A binder for the DUF1127 domain-containing protein from Palleronia faced a problem of mixed chemistry. The largely helical site placed nonpolar side chains, which favor burial, among glutamates, aspartates and an arginine, which are costly to remove from water unless they find polar partners. A 94-residue minibinder was mutated against this surface, each step starting from the best design so far, the current lead. All structures and effects described here came from computational prediction and evaluation of the interface, not from measurement.

Target sequence: MAALTDIRFDTSIIARTRTAIRTHLARRAEYNRVYNELARMSQRDLDDIGVARGNIDAIAREAAAGY

Starting binder sequence: EDFDFEELRRRLNGGNGRGVRRVIKKALRELLRAVDRALRRHPNPKLRRLRRAIVRQLRIVDNQRGGPPPSHFFTIFKVLRLQFRRVKRDLARQ

Folding the sequences together gives this model.
Amino acid sequence: MAALTDIRFDTSIIARTRTAIRTHLARRAEYNRVYNELARMSQRDLDDIGVARGNIDAIAREAAAGY
Amino acid sequence: EDFDFEELRRRLNGGNGRGVRRVIKKALRELLRAVDRALRRHPNPKLRRLRRAIVRQLRIVDNQRGGPPPSHFFTIFKVLRLQFRRVKRDLARQ
């Protein structure tokens, strides 16, 4: 009885932890993707879309938060 | 406007560049229409600048020969949509 409960409890914790890690990694990947794309743009290209270079971090964080 | 970024990412990874460009163009046009609706209710210099940025991206994506890959426009669309949401929020507080 206790061994079956322990096995199920451990499996559930592992699954929830794995899901949390995957979600964190996906948001981190989205942050990096947006940040790197904007950071590669010229000042003229950034001006064309209304992005100040100093705001790239904040924009990438907001994009990742919607993930 | 709800846009399925995960579906677009799957198409991008599948190598269907022509299909991805069509979806991005449709999304940009929908965003442009939303900005125009907002401008009719509340004329605003930030909305006008955003409108011009969207129109420029539509012209660039239409004339794609040797230019940026579709993933570039996907990122640009996300940024323009975030900026529109920020402007709408600011207008609602006024």

In the starting model, the binder's fourth helix supplied most of the contacts, running across the target's Val34, Leu38, Met41 and Ile49 and reaching its Glu30 and Glu62. The third helix lay against the target's Asp48 and Ile49, and the first approached its Glu30, Arg33 and Tyr67.

## Step 1: Binder positions 9 and 82

The Arg9→Leu/Leu82→Ser variant was predicted to hold the target far more loosely than the current lead, still the starting design. Arg9, in the first helix, had formed a salt bridge with the target's Glu30 and a hydrogen bond to its Tyr67. Leu82, in the fourth, had rested against the target's Glu62 and Ala63. Leucine could not supply the polar bonds, and serine offered little nonpolar surface, but the variant could not be placed reliably and neither loss could be singled out.

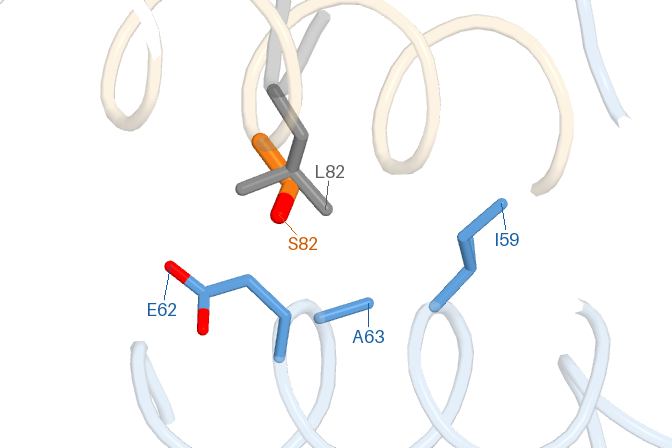
Leu82→Ser beside the target's Ile59, Glu62 and Ala63, with the old side chain in gray, the new one in orange and target residues in blue. Dashes in these pictures mark polar contacts in a single prediction; the text goes by what most predictions agree on, which may be fewer bonds.

## Step 2: Binder position 9

With Arg9→Tyr, the modelled interaction was essentially unaffected, and the lead stood. Tyrosine gave up the bonds to the target's Glu30 and Tyr67, but lay against its Arg33 and hydrogen-bonded to it. Because Arg9 had held a positive charge near Arg33, relief of that repulsion and the new contacts may have offset the losses.

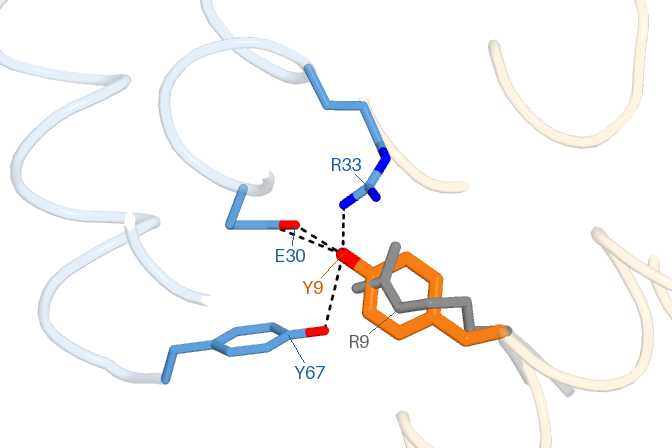
Arg9→Tyr with the target's Glu30, Arg33 and Tyr67.

## Step 3: Binder position 83

For Gln83→Arg, predicted binding was about unchanged, and the mutation was not kept. Both side chains reached from the fourth helix to hydrogen-bond with the backbone of the target's Ile49, and the added charge found no salt bridge. Nearby, the binder's Thr75 gained contacts with the target's Glu37 and Leu38, while its Val79 drew away from the target's Ile59.

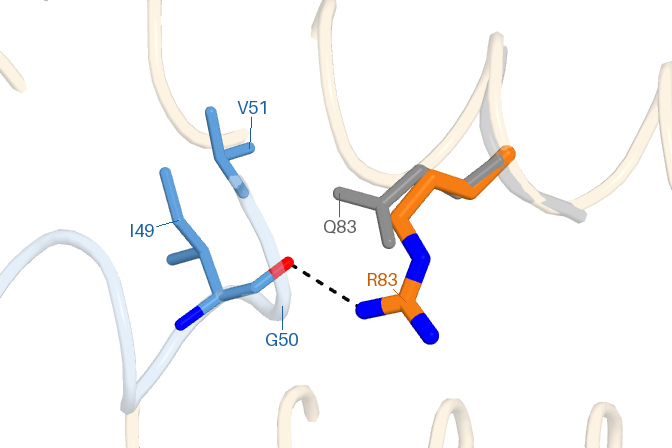
Gln83→Arg with the target's Ile49, Gly50 and Val51.

## Step 4: Binder position 6

The Glu6→Arg variant was expected to bind about as tightly as the current lead and was set aside. Glu6, in the first helix, had hydrogen-bonded to the target's Tyr67, whereas arginine found no consistent partner. That bond apparently contributed little, as is common when water can replace a polar partner.

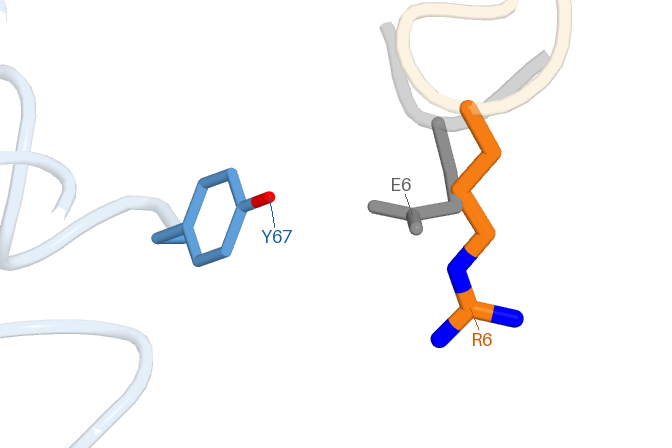
Arg6 from the Glu6→Arg mutation, with the target's Tyr67.

## Step 5: Binder positions 56 and 82

Arg56→Gln/Leu82→Phe left the computed hold on the target far looser, and no dependable complex emerged. Arg56, in the third helix, had lain along the target's Asp48 and formed a salt bridge that neutral glutamine could not reproduce. Phenylalanine kept position 82 nonpolar, but its rigid ring may have fitted poorly against the target's Glu62 and Ala63. Either mutation could have been responsible, and both were dropped.

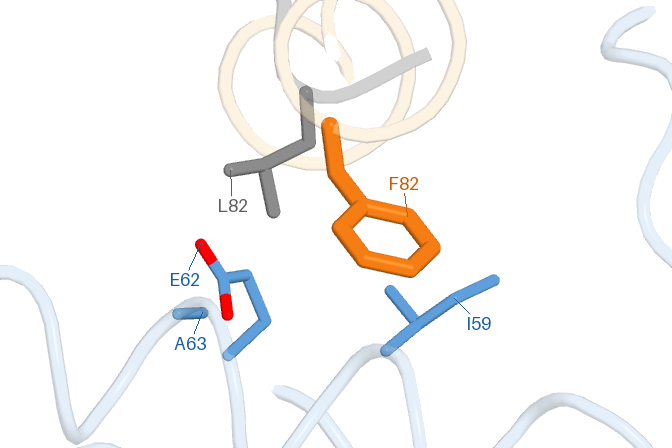
Leu82→Phe with the target's Ile59, Glu62 and Ala63.

## Step 6: Binder positions 9 and 82

With Arg9→Trp/Leu82→Lys, the predicted interaction suffered severely. Lysine might in principle have paired with the target's Glu62, but no credible binding geometry was obtained. Since position 9 had already accepted an aromatic residue, suspicion fell on replacing the nonpolar Leu82 with a charge, although the larger tryptophan could not be excluded. The starting design remained the lead.

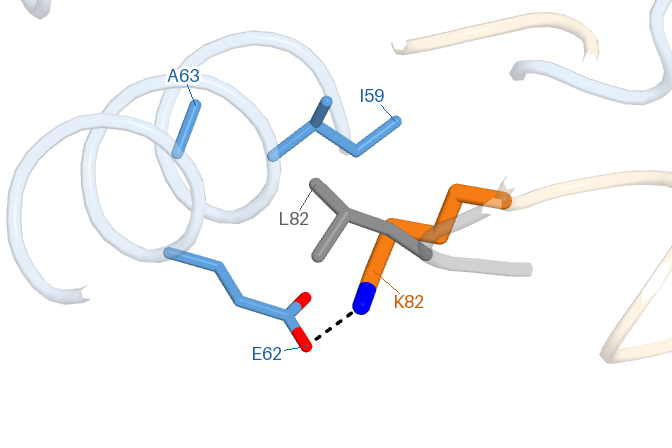
Leu82→Lys with the target's Ile59, Glu62 and Ala63.

## Step 7: Binder position 53

For Ala53→Arg, predicted binding improved greatly, and the variant became the current lead. Alanine, in the third helix, had touched only the target's Ile49, whereas arginine extended over both Ile49 and the loop residue Gly50. No salt bridge formed, so the benefit may have come from wider coverage, perhaps helped by a positive charge near an acidic surface. The binder's Thr75 and Val79 shifted contacts as in step 3, where those shifts had brought no advantage.

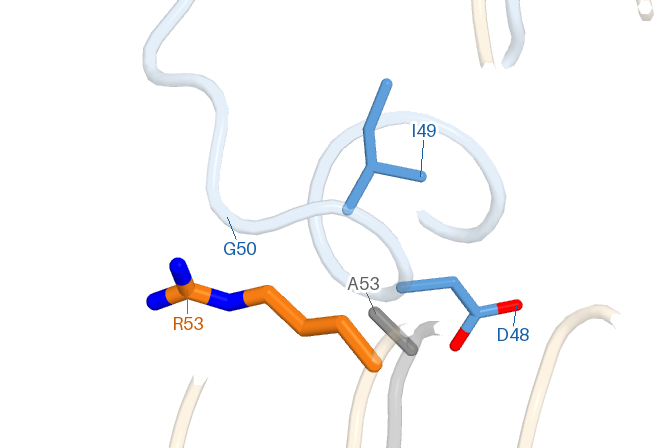
Ala53→Arg with the target's Asp48, Ile49 and Gly50.

## Step 8: Binder position 6

The Glu6→Pro variant was predicted to bind about as tightly as the current lead and was not adopted. The hydrogen bond to the target's Tyr67 again disappeared without replacement. Proline usually disrupts helices, but its place near the start of the first helix probably made it tolerable.

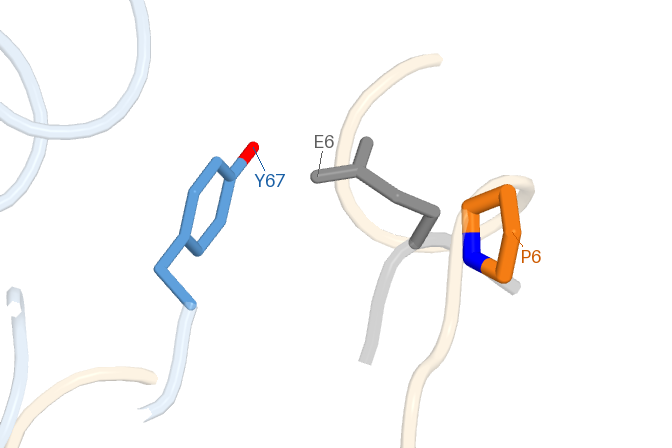
Glu6→Pro with the target's Tyr67.

## Step 9: Binder positions 53 and 82

Judged against the current lead, Arg53→Met/Leu82→Ala had a looser modelled hold and was discarded. Methionine still covered the target's Ile49 and Gly50, though without a charge. Alanine touched the target's Glu62 but no longer its Ala63, and the binder's Arg86 lost its salt bridge to Glu62. New contacts from the binder's Thr75 to the target's Met41, and from Val79 to the target's Ile59, did not compensate. The two mutations' effects could not be separated.

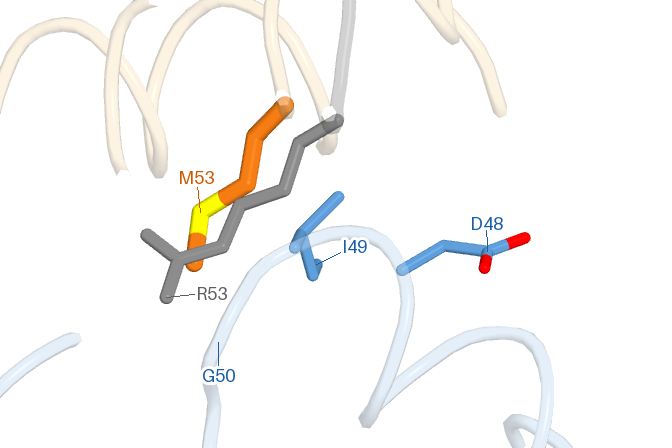
Arg53→Met with the target's Asp48, Ile49 and Gly50.

## Step 10: Binder positions 53, 74, 76 and 78

With Arg53→Gln/Phe74→Gln/Ile76→Trp/Lys78→His, the computed interaction suffered badly, and the lead was retained. The complex was too uncertain for contacts to be assigned. In the fourth helix, Ile76 had nestled against the target's Met41 and Ile49, where tryptophan may have been too bulky. Lys78 had paired with the target's Glu30, a role poorly suited to the shorter, mostly neutral histidine. Phe74 had lacked a regular partner, but Arg53 was also removed, leaving several possible causes.

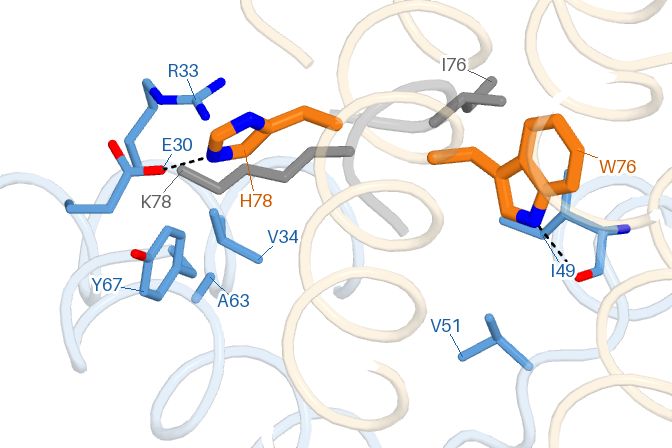
Lys78→His and Ile76→Trp with target residues including Glu30, Val34, Ile49 and Ala63.

## Step 11: Binder positions 13, 71, 72 and 75

For Asn13→Glu/Ser71→Gln/His72→Arg/Thr75→Val, predicted binding improved, and all four mutations were carried forward. His72 had touched the target's Glu37 and Met41; arginine kept the Met41 contact and added a salt bridge to its Asp45. Valine, similar to threonine in shape but nonpolar, surrendered a hydrogen bond to the target's Glu37 while lying against its Arg33, Val34, Glu37 and Leu38. Gln71 only grazed Glu37, position 13 stayed out of contact, and the binder's Leu80 left the target's Ile49. The new charge pair and a better nonpolar match were plausible causes, but neither was isolated.

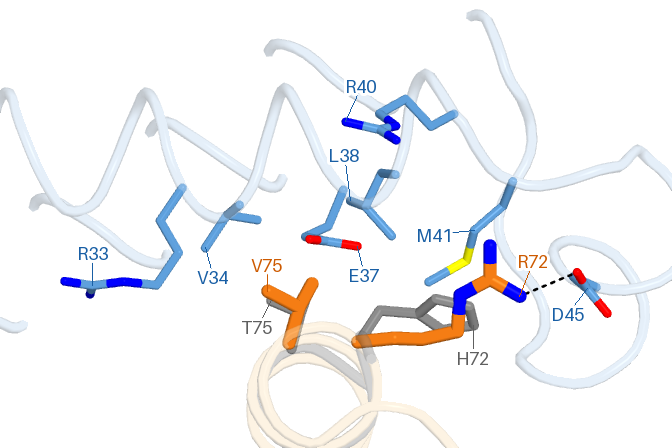
Thr75→Val and His72→Arg with target residues including Val34, Glu37, Leu38, Met41 and Asp45.

## Step 12: Binder positions 3 and 9

The Phe3→Val/Arg9→Tyr variant was expected to bind about as tightly as the current lead, which was kept. Position 3, in a loop, did not engage the target with either residue. In this lead, Arg9 merely sat near the target's like-charged Arg33, which tyrosine only brushed. The binder's Glu6 gained a salt bridge to Arg33, while its Lys78 lost touch with the target's Ala63.

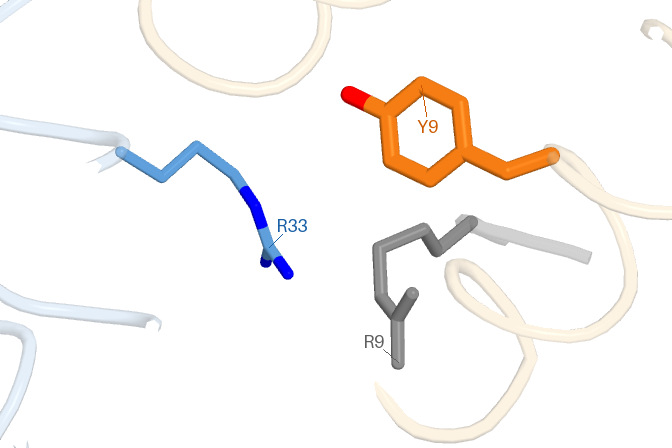
Arg9→Tyr with the target's Arg33, the old binder being laid onto the new pose.

## Step 13: Binder positions 6, 53, 57 and 72

Glu6→Asp/Arg53→Asn/Gln57→Glu/Arg72→Tyr gave a far looser predicted hold and no trustworthy placement, so it was discarded. The variant lost the arginine covering the target's Ile49 and Gly50 and the one paired with its Asp45. It also put a negative charge where Gln57, in the third helix, had met the target's Ile49, next to Asp48. This shift in charge probably suited the acidic site poorly, although no single mutation could be blamed.

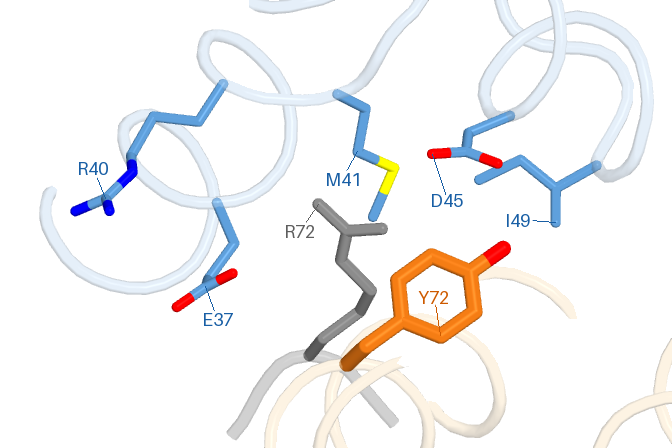
Arg72→Tyr with the target's Glu37, Arg40, Met41, Asp45 and Ile49, the variant being laid onto the earlier design's pose.

## Step 14: Binder position 9

With Arg9→Tyr alone, the modelled interaction was again unaffected, and the lead stood. Tyrosine made no lasting contact. The binder's Glu6 paired with the target's Arg33 but also neared its like-charged Glu30, and Lys78 again left the target's Ala63. The similar result in step 12 suggested that Phe3→Val had mattered little.

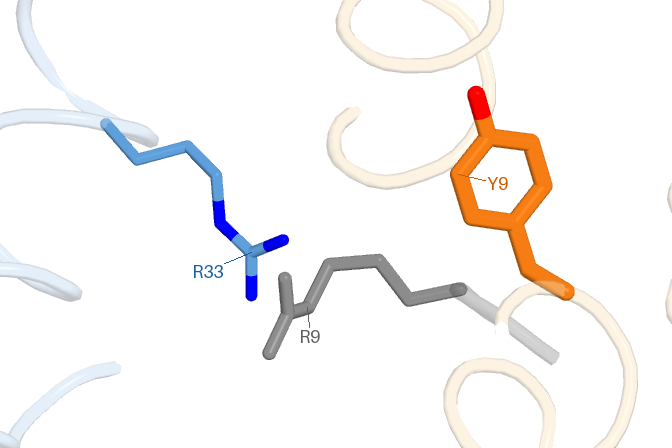
Arg9→Tyr with the target's Arg33.

## Step 15: Binder positions 53 and 82

For Arg53→Leu/Leu82→Tyr, predicted binding weakened, and neither mutation was kept. Leucine preserved contact with the target's Ile49 and Gly50, while tyrosine met its Ile59 and Glu62 but not Ala63. The binder's Gln57 gained a hydrogen bond to the backbone of the target's Asp48, and Arg72 came near the target's like-charged Arg40. As in step 9, the charge at position 53 and the Ala63 contact vanished together, so either could have mattered.

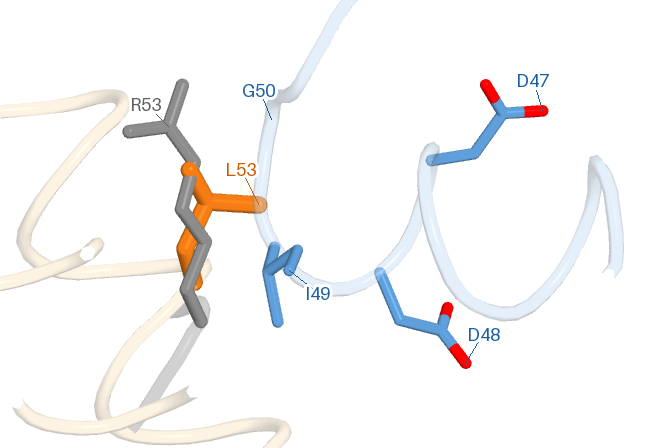
Arg53→Leu with the target's Asp47, Asp48, Ile49 and Gly50.

## Step 16: Binder positions 6 and 74

The Glu6→Pro/Phe74→Tyr variant was predicted to bind more tightly than the current lead and replaced it. Phe74 had by then rested on the target's Arg33; tyrosine instead lay against its Glu30 and hydrogen-bonded to it, as the added hydroxyl would allow. Pro6 traded the hydrogen bond to the target's Tyr67 for nonpolar contact, joined by the binder's Phe5, while Arg9 settled against the target's Arg33. Proline alone had been neutral in step 8, which pointed toward tyrosine, but that test had used an earlier lead.

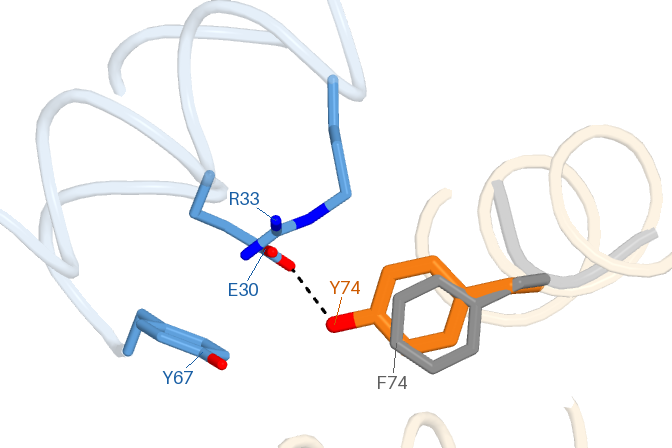
Phe74→Tyr with the target's Glu30, Arg33 and Tyr67.

## The resulting design and the site's preferences

The best design overall came from step 16 and carried Glu6→Pro/Asn13→Glu/Ala53→Arg/Ser71→Gln/His72→Arg/Phe74→Tyr/Thr75→Val. It was predicted to bind far better than the starting design, with a confidently modelled interface.

Final binder sequence: EDFDFPELRRRLEGGNGRGVRRVIKKALRELLRAVDRALRRHPNPKLRRLRRRIVRQLRIVDNQRGGPPPQRFYVIFKVLRLQFRRVKRDLARQ

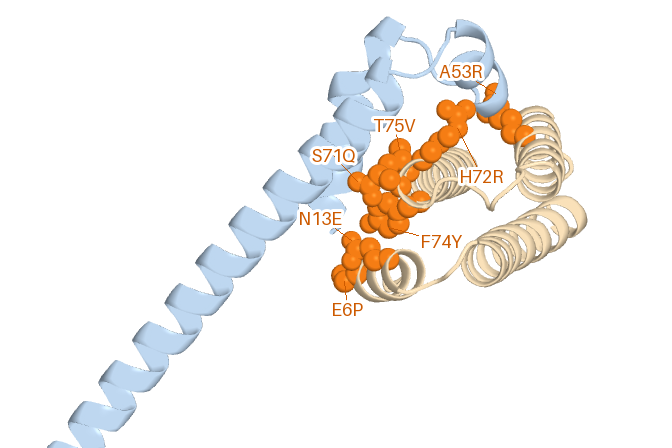
The whole final complex, with the target in pale blue, the binder in pale orange and side chains that differ from the start as orange spheres.

The predictions favored a nonpolar center of moderately sized side chains, with the binder's Val75, Ile76 and Val79 covering the target's Val34, Leu38, Met41 and Ile49, and Leu82 against its Glu62 and Ala63. Around this center they favored long, basic residues: the binder's Arg56, Arg72, Lys78 and Arg86 paired with the target's Asp48, Asp45, Glu30 and Glu62, respectively. The clearest single preference was for arginine over alanine at binder position 53, above the target's Ile49 and Gly50. The favored design also offered hydrogen bonds from Tyr74 to the target's Glu30, and from position 83, where glutamine or arginine served, to the backbone of the target's Ile49. Binder positions 6 and 9 were comparatively permissive.

The predictions argued against replacing Leu82 or Arg53, since every variant that did so fared worse, although always with other mutations present. With the same reservation, they disfavored added bulk at position 76, an acid at position 57, and removal of the basic side chains facing the target's carboxylates.